The starting design was an 87-residue minibinder whose first helix lay across a helical face of the damage-inducible protein DinB, from the FCB group.

Target sequence: MTLADRYRRWFEFEQDAHARVLASLDTVSLKNRDEQAFLESVELYAHMMSARLFWLYRFGVTELGPKGLFPTGVSLEELEDVAADTHATWADYLDRLDQAELDRIFEYKSEEGEVYSNSVEDILTQLFHHSAYHRGQIASRLKSLGGTPEPTDFVFWARTQVG

Starting design: SARRRRRKRRLAFRLRVLLYRRLRQPASAPVDTSDLEAAFDRMTPETVSAVMEALIQYGKRAKVLTPEGEAALRSFAPDLIEFVREN

Predicted structure:
Amino acid sequence: MTLADRYRRWFEFEQDAHARVLASLDTVSLKNRDEQAFLESVELYAHMMSARLFWLYRFGVTELGPKGLFPTGVSLEELEDVAADTHATWADYLDRLDQAELDRIFEYKSEEGEVYSNSVEDILTQLFHHSAYHRGQIASRLKSLGGTPEPTDFVFWARTQVG
Amino acid sequence: SARRRRRKRRLAFRLRVLLYRRLRQPASAPVDTSDLEAAFDRMTPETVSAVMEALIQYGKRAKVLTPEGEAALRSFAPDLIEFVREN
């Protein structure tokens, strides 16, 4: 089991988790979908996809980045399409992931113009934690609207029933 | 090919969403779509179209298919039809 296999496995979990969260948006009744908490849940989901698309663009995998990191006004149909595209493109990149790519140092500028660097490995680790953080924010908001978000704990995905 | 592999990945993600959205039970176990994907490898566009329309009409007649469920199936069907076109 290589380190690259670890990140591929984590991404398999995330595809499942992100699909569950997207479906969980539908558990909020139509009358509550104009509420600020619902709009924020859609925006947070879109933000998770934009962050992943932004890194694909920075890695040179795609020719165009997202229009912005915090898109607004995204329909549920559009959100599902963007999510499907984002996950398919990440899967293609991760299929080719090896130790040399994990060790690659990637430089970027902050909004304030400061130059930073990270290994690709740290960026993949960041994306894993970043998505978990936002899934929690979405779940809390959906619950506040009478929705029934599915749990997306890693251990529930990874466990095997014995007996 | 790389293009077919990408289409299959998109389809798998959309299938997970469909299952969790409309067909789910309260469950902690992840959905494994491999058997369904393998079955799709053996289908034709005509078969997919016929089965999908029949399921939609049956579900509506039996009052077990919501408008949202119908929309989800109709949104999924073109991706599946395009995938099986290469069979």

Along that helix, the binder's R6, R9, R10, R14 and R21 formed salt bridges with an acidic stretch of the target made up of D26, E80, D81, D85, D92 and D95. The binder's F13 and V17 covered an alanine-rich patch, and its Y20 hydrogen-bonded to target D16 and R20. In the following loop, the binder's A29 and P30 reached target R20 and W157, respectively.

All structures here were predicted and all outcomes rest on a computed interface score, with no experiment to confirm them. Each step made replacements in the binder and was compared with the working design, the best one up to that point.

## Step 1: R24->D

R24, in the binder's loop, had no consistent contact with the target. The aspartate variant was inferior by the score and was dropped. It could not be placed reliably on the target. No lost contact explains this, though added negative charge may be unwelcome near so acidic a surface.

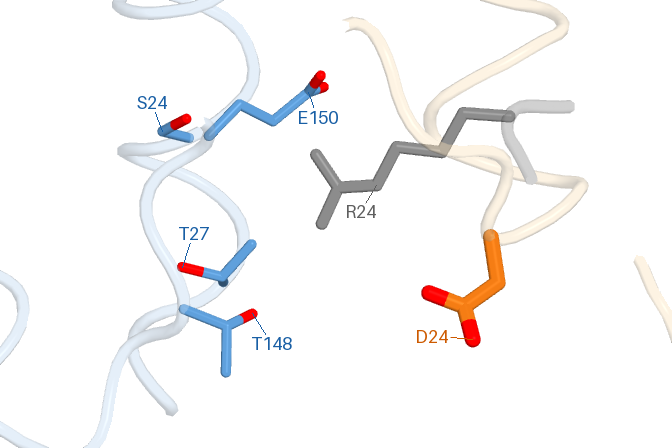
R24->D overlaid on the earlier pose near target S24, T27, T148 and E150, with the old side chain gray, the new one orange and target residues blue. Throughout, dashed lines are the polar contacts of just the one model drawn; the text counts only contacts that most of the models share.

## Step 2: R10->F

R10, in the first helix, formed salt bridges with target D81 and D85 and rested against A84. With phenylalanine, the design was expected to be a stronger binder and became the working design. The ring lay over the same three residues, so nonpolar coverage may have outweighed exposed salt bridges. Other contacts changed too: the binder's F13 and R16 gained target Q15, while its R6 lost bonds to D85 and T89.

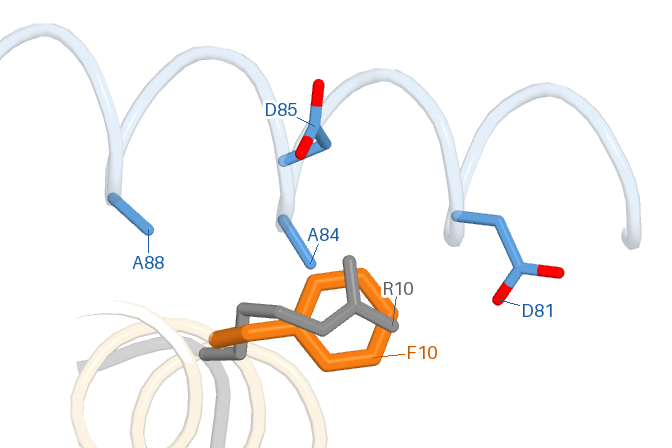
R10->F beside target D81, A84, D85 and A88.

## Step 3: T33->A

T33, in the second helix, only grazed target E12 and Q15. Alanine proved superior by the score and was carried forward. The backbone at this position now hydrogen-bonded to target E12, perhaps because a smaller side chain let the main chain approach.

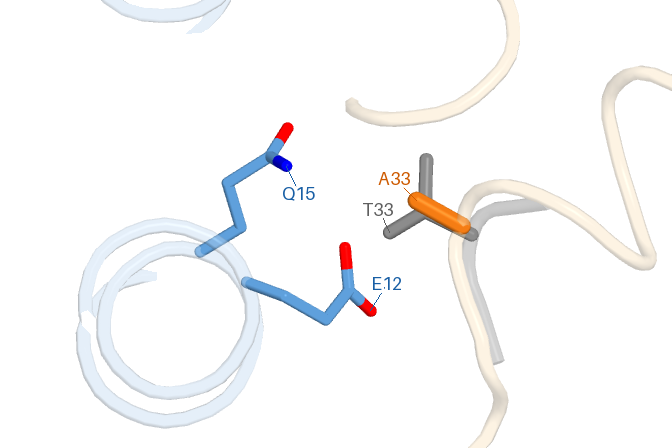
T33->A beside target E12 and Q15.

## Step 4: R6->N

R6, early in the first helix, lay against target A88 and formed a salt bridge with D92. Asparagine left the score essentially unchanged, and arginine stayed. The shorter side chain merely brushed both residues, which suggests that this salt bridge contributed little.

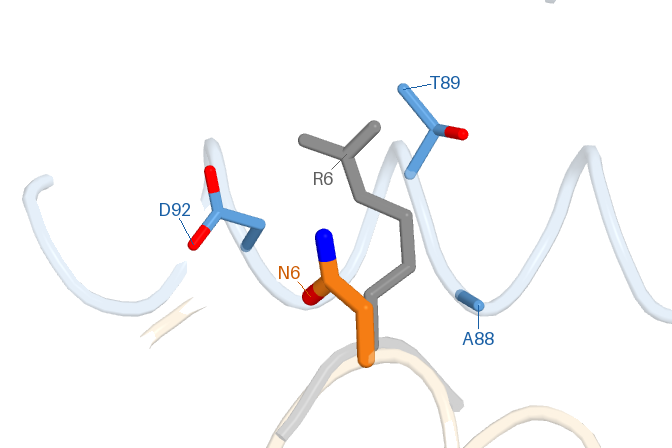
R6->N beside target A88, T89 and D92.

## Step 5: F10->R

The binder's F10 now rested on target A84 and D85. Restoring arginine gave a design expected to be a weaker binder, so phenylalanine remained. The salt bridges to target D81 and D85 returned, but the binder's F13 lost target Q15 and its V17 lost E80. As in step 2, the ring seemed to seat this version of the helix better.

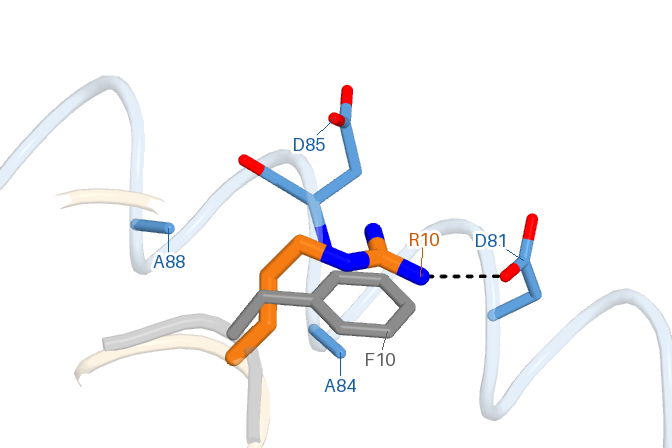
F10->R beside target D81, A84, D85 and A88.

## Step 6: F13->H

F13 sat mid-helix, among target Q15, A19, A83, A84 and H87. Histidine was far inferior by the score and was rejected. The prediction found no dependable position for the binder. A smaller, more polar ring probably suited this hollow poorly, since alanine side chains offer no hydrogen-bonding partners.

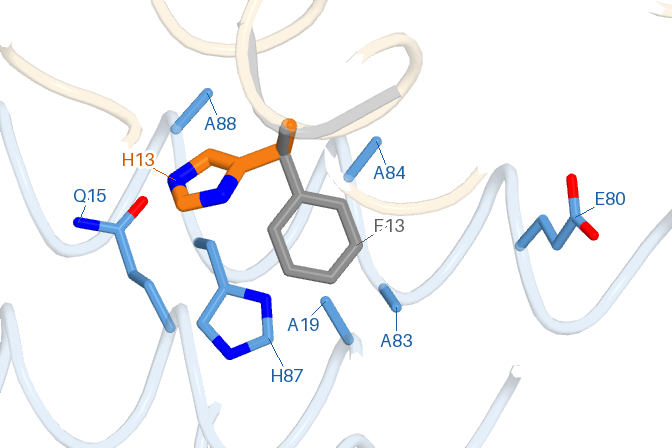
F13->H overlaid on the earlier pose, among target Q15, A19, A83, A84 and H87.

## Step 7: Y20->P

Y20, late in the first helix, hydrogen-bonded to target D16 and R20 and lay against them and A19. The proline variant was expected to be a much weaker binder and was discarded. Its placement was uncertain. Proline lacks both the ring surface and the hydroxyl of tyrosine, and it probably distorted the helix as well.

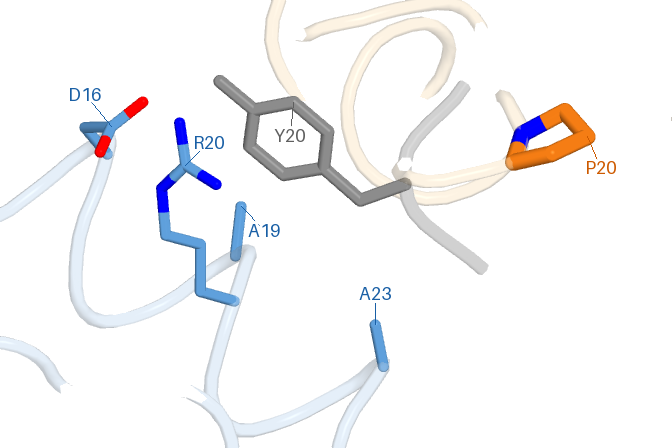
Y20->P overlaid on the earlier pose, near target D16, A19, R20 and A23.

## Step 8: R21->Q

The binder's R21 lay across target A23 and formed salt bridges with both D26 and E80. By the score, glutamine was far inferior, and arginine was retained. No trustworthy arrangement of the complex emerged. A shorter, neutral side chain presumably could not tie together acids on two different target helices.

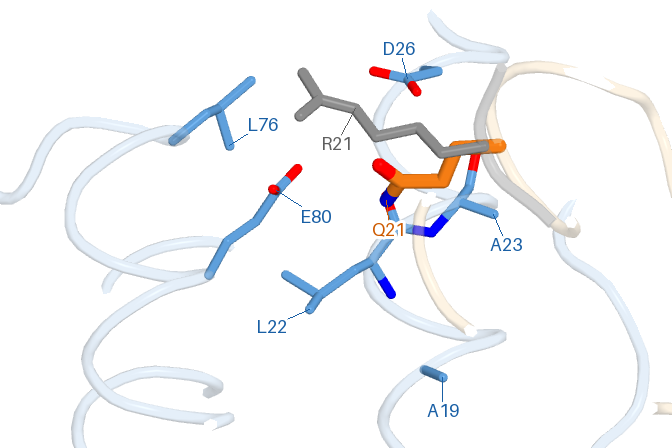
R21->Q overlaid on the earlier pose, near target L22, A23, D26 and E80.

## Step 9: R9->I

R9, in the first helix, ran over target A88 and A91 to form salt bridges with D92 and D95. With isoleucine, the design was expected to be a far weaker binder and was set aside. The binder moved on the target, I9 made no lasting contact, and the binder's R21 left target A23. The long, charged side chain had probably anchored this end of the helix.

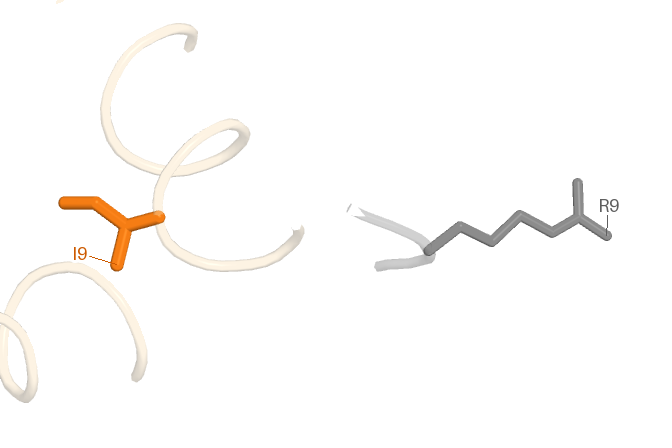
R9->I, with the old binder overlaid on the new pose and no target residues drawn.

## Step 10: R6->H

The binder's R6 still touched target A88 and paired with D92. The histidine variant was superior by the score and became the working design. H6 hydrogen-bonded to target D85 and D92 while lying against A88 and T89. A compact polar ring apparently fitted between the two acids better than either arginine or asparagine.

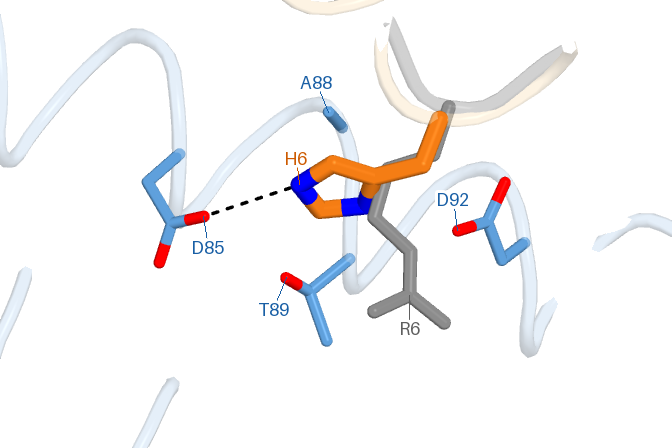
R6->H beside target D85, A88, T89 and D92.

## Step 11: R9->K + Y20->W + R24->Y

In the binder, R9 paired with target D92 and D95, Y20 bonded to target D16 and R20, and R24 had no regular partner. The combination was far inferior by the score, and none of it was kept. The binder could not be positioned with any certainty. Lysine offers fewer hydrogen bonds than arginine, and tryptophan is bulkier than tyrosine and lacks its hydroxyl, but no single replacement can be blamed.

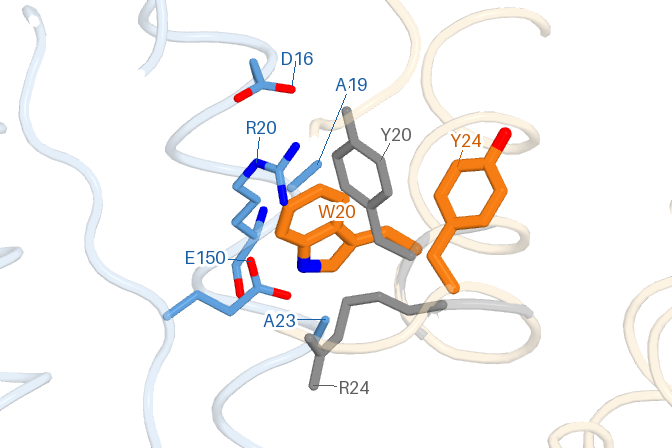
Y20->W + R24->Y overlaid on the earlier pose, near target D16, A19, R20, A23 and E150.

## Step 12: F10->R + R16->Q + D32->F

In the first helix, F10 covered target A84 and D85, and R16 lay against target Q15, D16 and A19. In the loop, D32 sat near target E12, another negative charge. Together the replacements were expected to give a stronger binder, and all three were carried forward.

R10 regained its salt bridges to target D81 and D85, Q16 hydrogen-bonded to target Q15, and F32 settled against target W157. The binder's S34 also gained hydrogen bonds to target E12, and its R5 a salt bridge to D95. Trading a repulsion for an aromatic contact plausibly helped, but the credit cannot be divided. Since F10->R alone had been unfavorable, arginine may have been tolerated here rather than helpful.

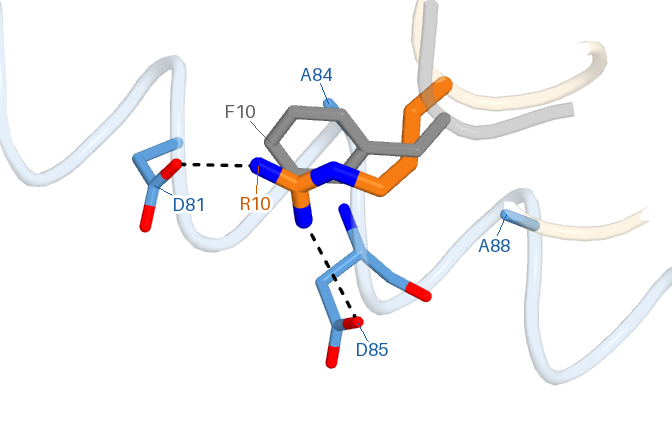
F10->R beside target D81, A84, D85 and A88.

## Step 13: Q16->N

The binder's Q16 hydrogen-bonded to target Q15. Asparagine was inferior by the score, so glutamine stayed. N16 touched target A19 but lost the hydrogen bond, probably because it was one methylene too short.

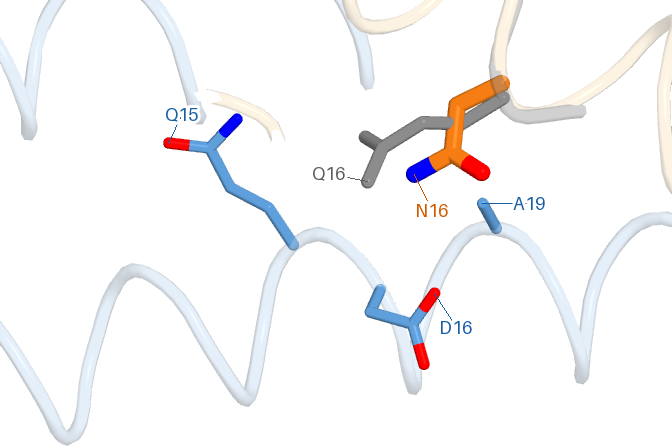
Q16->N beside target Q15, D16 and A19.

## Step 14: A27->I

A27, in the binder's loop, made only glancing contact with target E150. Isoleucine scored about level and was not adopted. It found no steady partner, although the binder's R24 now touched target T27. The extra bulk seemed to have nothing to fill.

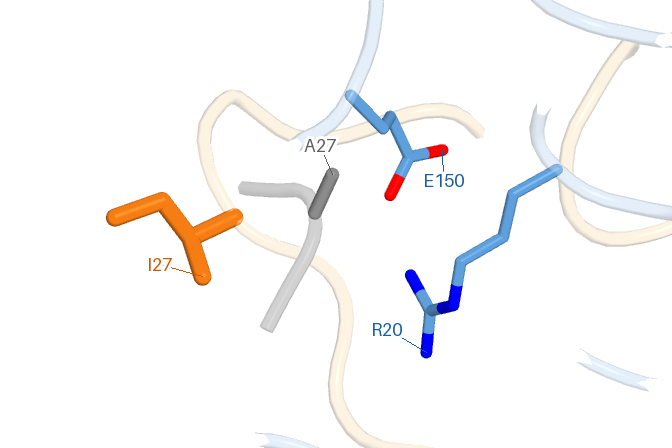
A27->I near target R20 and E150.

## Step 15: Y20->K

The binder's Y20 still hydrogen-bonded to target D16 and R20 and covered A19. Lysine was expected to make a much weaker binder and was rejected. K20 touched the same residues and formed a salt bridge with target D16, but it brought a positive charge close to target R20. The binder's Q16 also lost its bond to target Q15. Neutral tyrosine, able to engage both the acid and the base, was probably the better match.

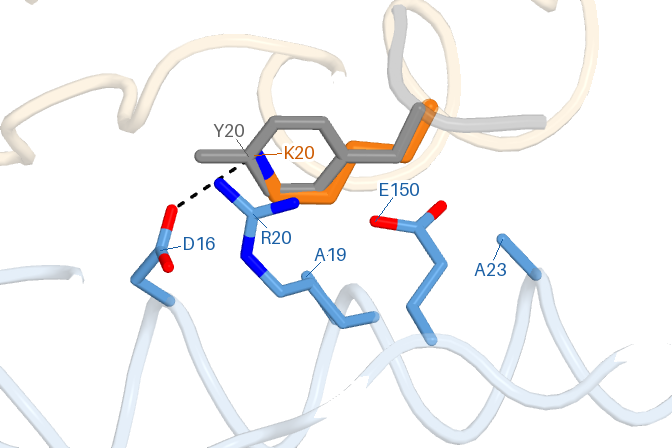
Y20->K beside target D16, A19, R20, A23 and E150.

## Step 16: F32->L

F32, in the binder's loop, leaned on target W157. Leucine made no clear difference to the score, and phenylalanine remained. L32 touched both W157 and E12 on the target, while the backbone of the binder's Q25 and P26 bonded to target R20. A sizeable nonpolar side chain appeared sufficient, aromatic or not.

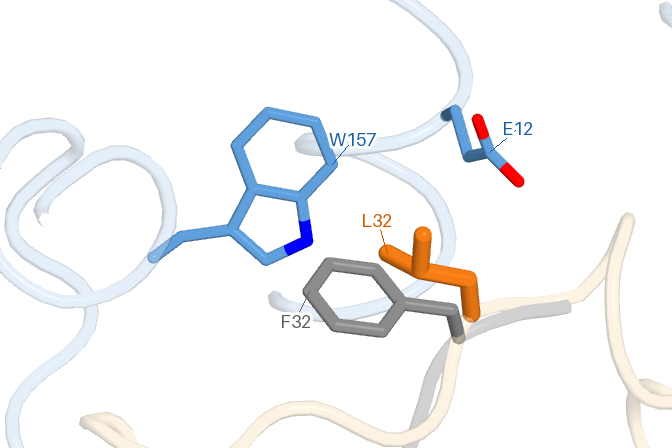
F32->L beside target E12 and W157.

## Step 17: R14->M

R14, in the first helix, by now only skimmed target E80 and A84. The methionine variant was comparable by the score and was not taken up. M14 rested on target A84, and the binder's R10 gained a hydrogen bond to the backbone of target D81. The charge at position 14 seemed dispensable at this stage.

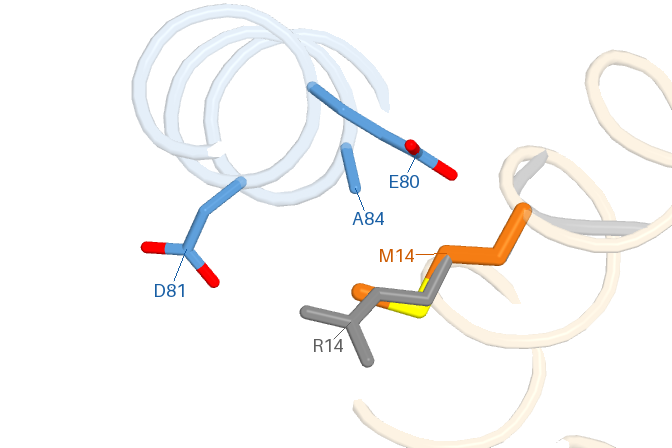
R14->M beside target E80, D81 and A84.

## The final design

The best design was the one from step 12, which differed from the start by R6->H + R16->Q + D32->F + T33->A. It was expected to be a far stronger binder than the starting design, and its interface was predicted with confidence.

Final design: SARRRHRKRRLAFRLQVLLYRRLRQPASAPVFASDLEAAFDRMTPETVSAVMEALIQYGKRAKVLTPEGEAALRSFAPDLIEFVREN

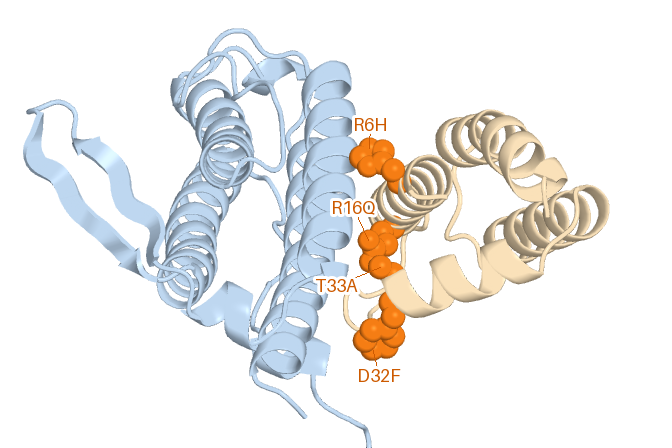
The final complex, with the target pale blue, the binder pale orange and the side chains that differ from the start as orange spheres.

## What this target wants

The predictions favored a helix held at four binder positions. These were arginine at 9 for target D92 and D95, phenylalanine at 13 for the alanine-lined hollow, tyrosine at 20 for target D16 and R20, and arginine at 21 for target D26 and E80. Every variant that altered one of them was far inferior by the score.

Around that core, they favored histidine at binder position 6, between target D85 and D92, and glutamine over asparagine at 16, to reach target Q15. Phenylalanine or leucine at 32 suited target W157, and alanine at 33 allowed a backbone bond to target E12. At position 10, phenylalanine beat arginine in both direct comparisons, but it was not tested alongside Q16 and F32. Positions 14 and 27 each tolerated the nonpolar replacement tried.

The predictions argued against a polar ring at binder position 13, proline or a positive charge at 20, shorter neutral side chains at 9 or 21, and an acid at 24. Although this face of the target was acidic, positive charge was not favored everywhere: it mattered most at 9 and 21, where arginine lay across alanines and paired with two acids at once.